A lone cysteine, set in a loop between a phenylalanine and a proline, marks this site on a metal-sulfur cluster assembly factor from Chloroflexota. The binder was a helical miniprotein of 90 residues. Nothing was measured at the bench, so every structure and effect described here is a computed prediction.

Target: MHPGRRSNVHLQHSQTYHWRSLMMNLEPPMPPSDQTKQNPEPKSNRPKWEVEDTHPELVEEILKALRTVIDPEIGLDIIALGLIRNIQVTDEGANVVMILTTPFCPYGPALLEMARQKVEQVVGKPTTIELGTEIWDRSMMEDDAMAMWGLY

Starting design: SSSRERRRRRREKRRLFNIYKQEIDKAAASEGLEEAGEYYLDQMYELAENEELSYDELMEELQKTYDKFLKDFRRRLRRRRRRRRRRRRR

Computed backbone of the complex, before any changes:
């Protein structure tokens, strides 16, 4: 049973919003680059999460899941924006610390809940999420995301 | 459904309510309007305590209430910003 997946993704209260890629209607032409190992992952400006030390085997899948969560006001995923400040996994559960780009985000609670559910799905343990105290800043974005956002 | 399952569902609903509460409290505090969310939080608390709502139904109702809060809050802030701009002419 996948109780939270569709309901969170299909919160349709703002489908008429067109926050889509305010700055990024088109990606620059992607060079068919030397991607054998892939470009090095975009340089992240997020802090190192506790889960990276304790459960490194989960990190790739957690990142993949969290990149599916898109901030509809900016049009970038929450990893690219640097919104996930920590993830802790223990025998009893998981805890996520996340921030938002603004305190007036109409989708803030839904983004938090979606992020919580994504981590819970990967970890397989009861997961909580809390709003971090840091104030989001553009320097927290991955370098590639910030460069693309600034091209506009 | 068992008594344990009902207790788990209540815990999950309260967790969801707390997510919305954190957002409202932070938005209101960021502008020094801490009481602005009180009416909406009261409504959300009653929704979260309603045992007849499923988790998905609760989230839909909480989101509707949050949207109303934001509309009213943004209108208040826009009014305040217009007054500040007029008073800050150079």
């Amino acid at each position: 049973m996948h109780p939270g997946r569709r309901s969170n993704v299909h919160l349709q209260h703002s489908q008429t919003y067109h926050w889509r890629s305010l700055m990024m209607n088109l990606e620059p032409p992607m060079p068919p680059s030397d991607q054998t190992k892939q470009n090095p992952e975009p340089k992240s400006n997020r802090p190192k999460w506790e889960v990276e030390d304790t459960h490194p085997e989960l990190v790739e899948e957690i990142l993949k899941a969290l990149r599916t969560v898109i901030d509809p006001e900016i049009g970038l995923d929450i990893i690219a924006l640097g919104l996930i400040r920590n993830i802790q996994v223990t025998d009893e559960g998981a805890n996520v610390v996340m921030i938002l780009t603004t305190p007036f985000c109409p989708y803030g609670p839904a983004l938090l809940e979606m992020a919580r559910q994504k981590v819970e799905q990967v970890v397989g343990k009861p997961t909580t999420i809390e709003l971090g105290t840091e104030i989001w800043d553009r320097s927290m974005m991955e370098d590639d995301a910030m460069a693309m956002w600034g091209l506009y | 459904s068992s008594s344990r399952e009902r207790r788990r569902r209540r815990r999950e609903k309260r967790r969801l309510f707390n997510i919305y509460k954190q957002e409202i409290d932070k938005a209101a505090a960021s502008e020094g309007l801490e009481e602005a969310g009180e009416y909406y939080l009261d409504q959300m608390y009653e929704l979260a305590e309603n045992e007849e709502l499923s988790y998905d139904e609760l989230m839909e109702e909480l989101q509707k209430t949050y949207d109303k809060f934001l509309k009213d809050f943004r209108r208040r802030l826009r009014r305040r910003r217009r007054r500040r701009r007029r008073r800050r002419r150079r």

The binder's first and third helices lay against the cysteine loop (target P103 to P106) and the helix after it (P109 to R116). The first also reached a strand carrying target I129 and L131.

The first candidate combined Q to I at position 22 with E to V at position 31, and was predicted to diminish binding sharply. Binder Q22 had hydrogen-bonded to the backbone of target L131, and binder E31 had rested against target F104. Neither replacement kept a steady contact, and the binder shifted, losing hydrogen bonds to the target's G132 and F104 backbone too.

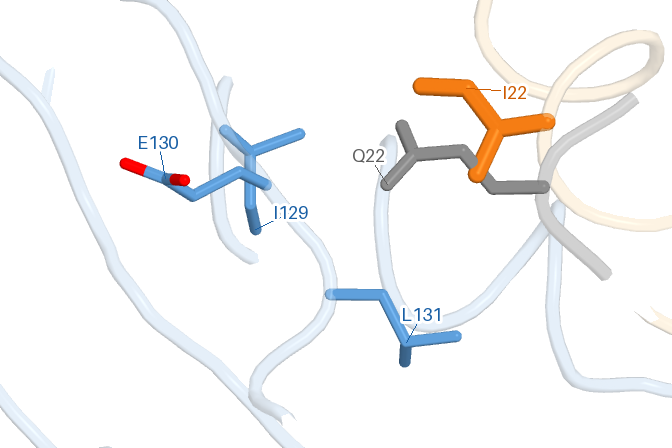
Q to I at position 22 beside target I129, E130 and L131, with the old side chain gray, the new one orange and target residues blue. These views use one predicted model apiece and draw its polar contacts as dashes; the text goes by what most predictions agree on, which may be fewer bonds.

Swapping I to F at position 19 gave a steep predicted drop in binding. The isoleucine had nestled among target P109, L112, E113 and I129. With phenylalanine, the binder could not be placed reliably, perhaps because the ring was too bulky for that space.

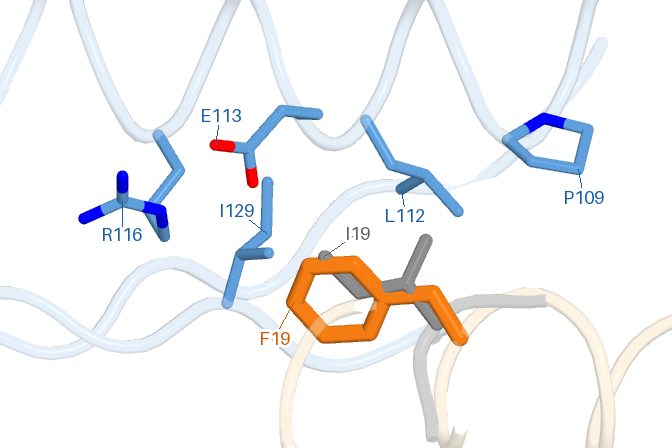
I to F at position 19, with target P109, L112, E113 and I129.

Y to D at position 20, together with R to K at position 74, was expected to diminish binding greatly. Binder Y20 had covered target P109, while binder R74 had hydrogen-bonded to the backbone of target F104. Aspartate is a poor cover for a proline ring, but with two swaps and no dependable model of the complex, the cause stayed open.

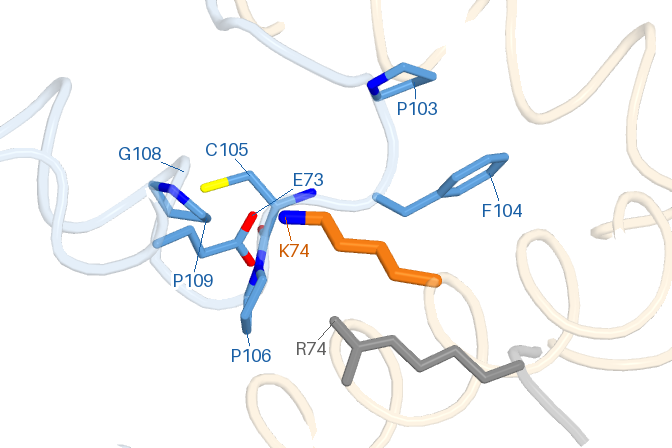
R to K at position 74, laid onto the earlier pose, near target P103, F104 and C105.

With E to R at position 23, predicted binding fell heavily. The glutamate had lain against target G108, P109 and L112, a largely nonpolar patch. No convincing arrangement emerged for arginine, whose long, charged side chain may have been hard to fit there.

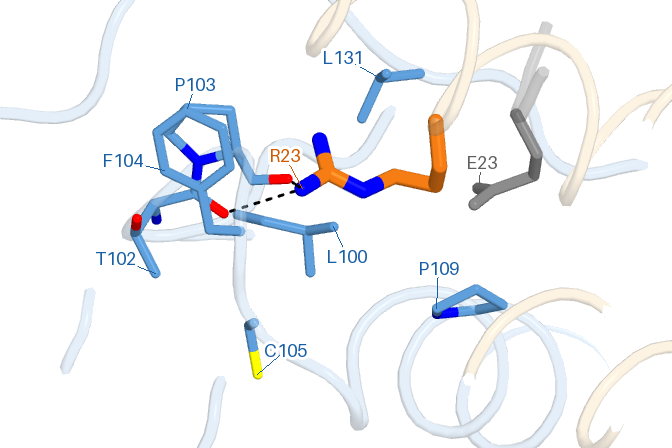
E to R at position 23, with target L100, P103 and P109.

The next candidate, M to F at position 59 plus F to L at position 73, was predicted to boost binding. Binder F59 kept the methionine's contacts with target A110 and E113 and also reached W19 and R20, while binder L73 still met target F104. The binder moved, bringing its Q63 against target W19 but giving up some first-helix contacts. The broader face of F59 may have helped, though neither swap was tried alone. Both were carried forward in the best design so far.

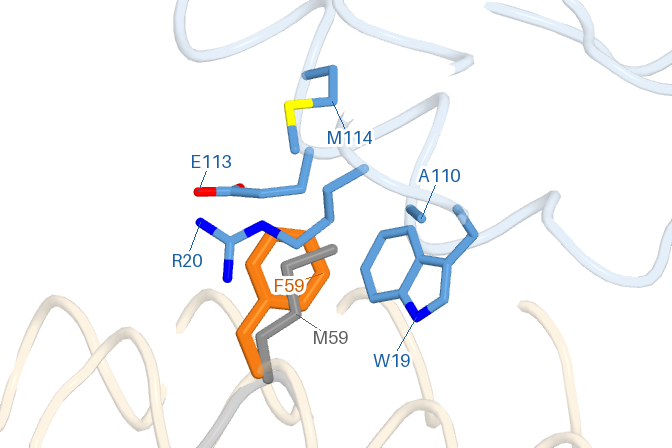
M to F at position 59, with the old binder laid onto the new pose, beside target W19, R20, A110 and E113.

A further boost in binding was predicted for R to L at position 15 with R to F at position 74. Binder R15 had sat close to target R116, and leucine kept that contact without the like charge. Binder F74 traded a backbone hydrogen bond for nonpolar contact with target F104 and L11. As the pose adjusted, binder R11 formed a salt bridge with target E120 and touched P126, although it also came near R116. Relief of repulsion and better packing were both plausible causes, and both swaps were kept.

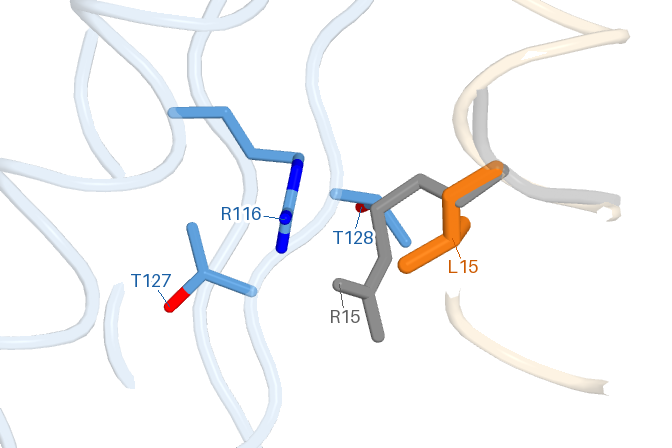
R to L at position 15, with the old binder laid onto the new pose, near target R116, T127 and T128.

Pairing Y to M at position 20 with Q to L at position 22 was predicted to diminish binding severely. In the best design so far, binder Y20 lay on target P109, and binder Q22 hydrogen-bonded to the backbone of target I129 and L131. Leucine's side chain cannot make such bonds, and methionine lacks a flat ring. Either loss could have mattered, as the candidate had no trustworthy pose.

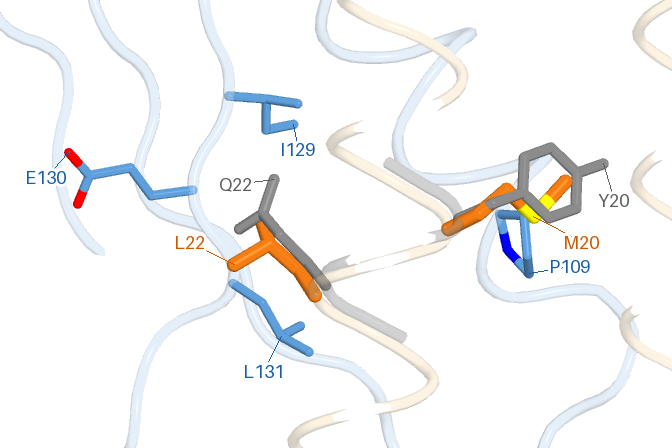
Y to M at position 20 and Q to L at position 22, with target P109, I129, E130 and L131.

F to I at position 59 and E to M at position 60 together brought a large predicted loss of binding. Binder F59 had been touching target M23, A110 and E113, whereas isoleucine met only W19. Methionine touched target H18 but gave up the salt bridge from binder E60 to target R20. The pair thus removed both packing and a charge pairing, and their effects could not be separated.

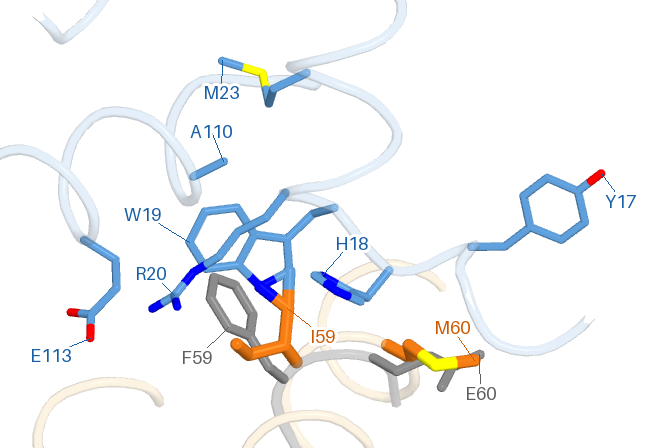
F to I at position 59 and E to M at position 60, with target H18, W19, R20, M23, A110 and E113.

For Y to Q at position 66 with F to W at position 74, the prediction was greatly diminished binding. Binder Y66 had done double duty, hydrogen-bonding to the backbone of target C105 while lying against P106 and P109. Glutamine probably could not do both, and tryptophan may have crowded the spot where binder F74 met target F104. The complex was too uncertain to test either idea.

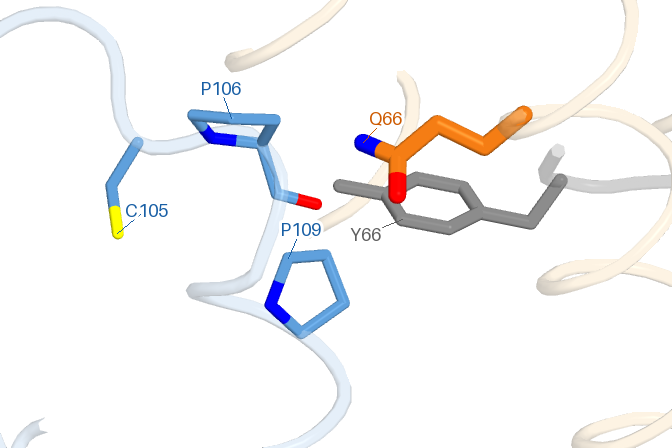
Y to Q at position 66, with target C105, P106 and P109.

The candidate carrying D to L at position 67 and L to M at position 70 was predicted to diminish binding. Binder L67 reached target P106 and Y107, where aspartate had made no lasting contact, but M70 held only target F104 and let go of P106. The binder shifted, gaining contacts with target R20 while its R11 lost E120 and P126. The new contacts apparently did not repay those lost.

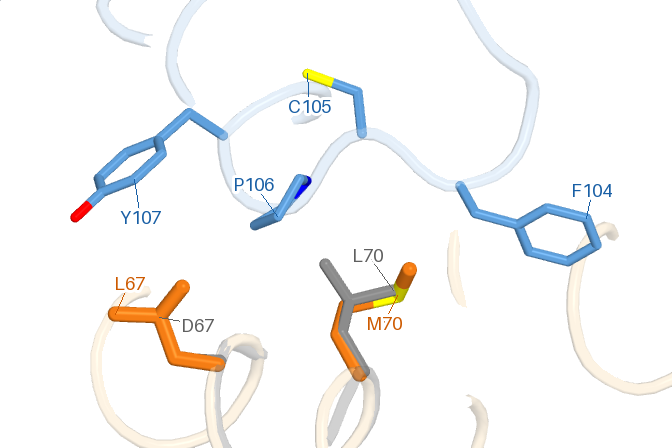
D to L at position 67 and L to M at position 70, with the old binder laid onto the new pose, beside target F104, P106 and Y107.

On its own, E to V at position 23 was expected to boost binding. Glutamate had touched target G108, P109 and L112; valine sat against L100 and P109, and binder A27 picked up target P103. Putting a compact hydrocarbon in place of a charge likely suited this greasy patch. The candidate became the best design so far.

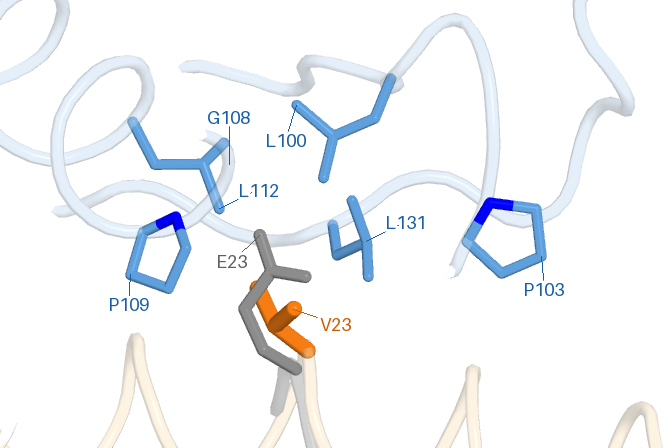
E to V at position 23, with target L100, P103, P109 and L112.

Changing V to D at position 23 diminished predicted binding. Aspartate kept target P109 but lost L100, and the binder moved. Since it is close to valine in size, its charge was the likelier problem.

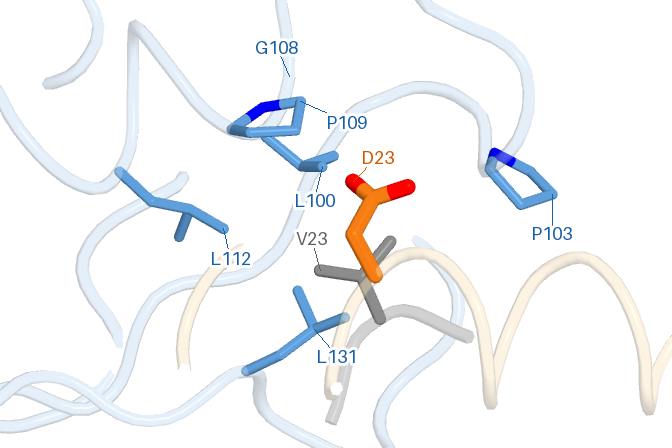
V to D at position 23, with target L100, P109 and L112.

E to Q at position 12 left predicted binding essentially unchanged. Neither side chain held a steady contact with the target, so the charge seemed to matter little. The swap was not kept.

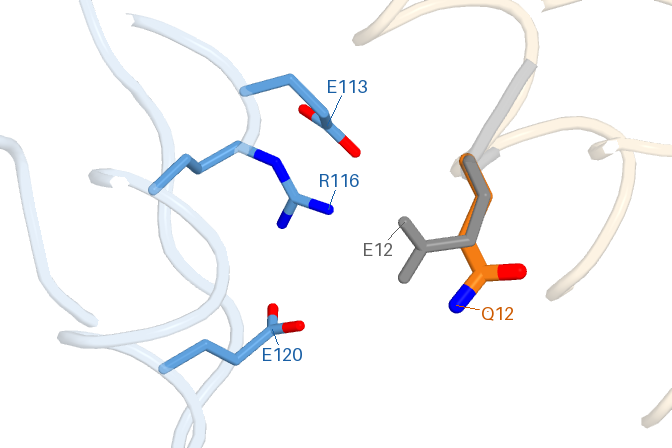
E to Q at position 12, with target E113, R116 and E120.

Predicted binding also held about level with I to V at position 24 and K to R at position 26. Position 24 stayed clear of the target. Binder R26 kept lysine's contacts with target L131 and G132, adding a hydrogen bond to the L131 backbone and a contact with T133 in a shifted pose. Why these brought no gain was unclear, and neither swap was retained.

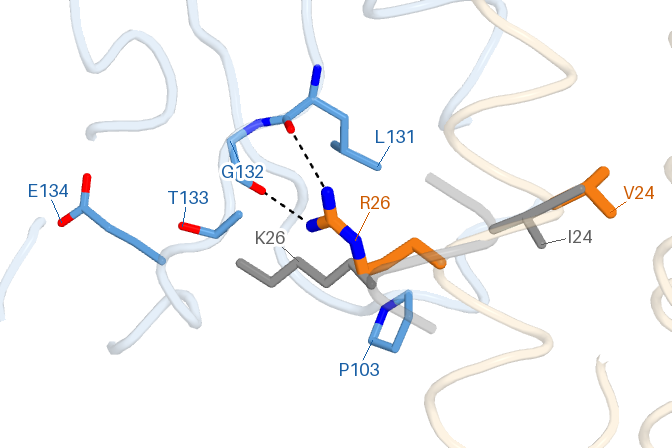
I to V at position 24 and K to R at position 26, with target L131, G132 and T133.

Swapping V to I at position 23 made no appreciable difference to predicted binding. Isoleucine kept target L100 and P109 and added G108 and L112. The patch seemed to accept either branched hydrocarbon, and valine stayed.

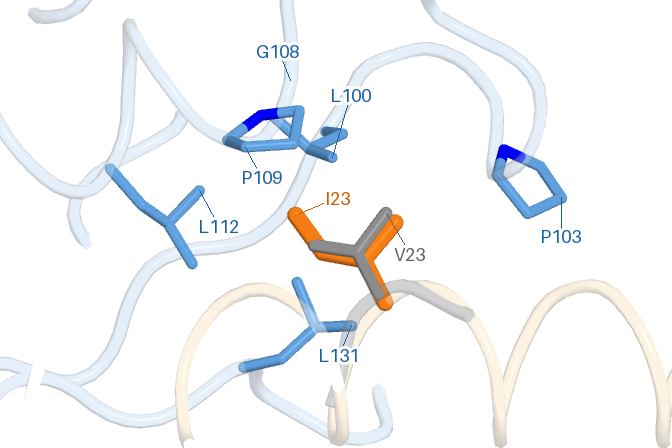
V to I at position 23, with target L100, G108, P109 and L112.

The best design overall carried five swaps: R to L at position 15, E to V at position 23, M to F at position 59, F to L at position 73 and R to F at position 74. Its interface was modelled with confidence, and it was predicted to bind far better than the starting design.

Final design: SSSRERRRRRREKRLLFNIYKQVIDKAAASEGLEEAGEYYLDQMYELAENEELSYDELFEELQKTYDKFLKDLFRRLRRRRRRRRRRRRR

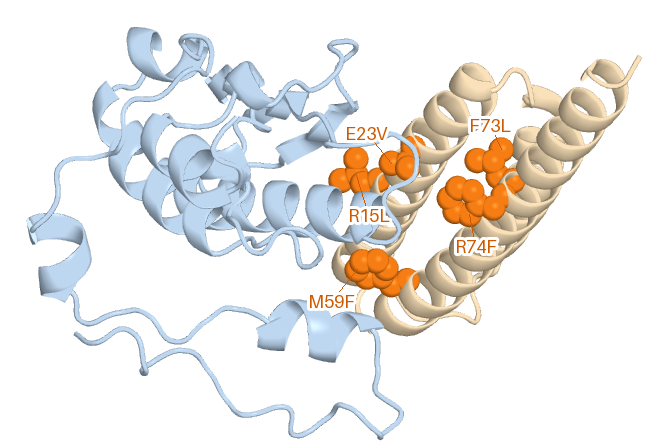
The final complex, with the target pale blue, the binder pale orange and side chains that differ from the start as orange spheres.

The predictions favored a mostly nonpolar face over the target's cysteine loop and the helix after it. The clearest evidence came from single swaps: isoleucine over phenylalanine at binder position 19, and valine or isoleucine at 23, where glutamate, aspartate and arginine all fared worse.

Other preferences rested on paired swaps and were less certain. They included binder Y20 and Y66 on the target's prolines, F59 against target A110 and E113, leucine rather than arginine at 15 beside target R116, and binder L70, L73 and F74 around target F104. The favored designs also kept polar partners: binder Q22 for the target's strand backbone, the Y66 hydroxyl for the C105 backbone, binder R11 for target E120, and an acidic residue near target R20. The predictions argued against extra bulk at 19, charge at 23, and trading away those tyrosines or Q22.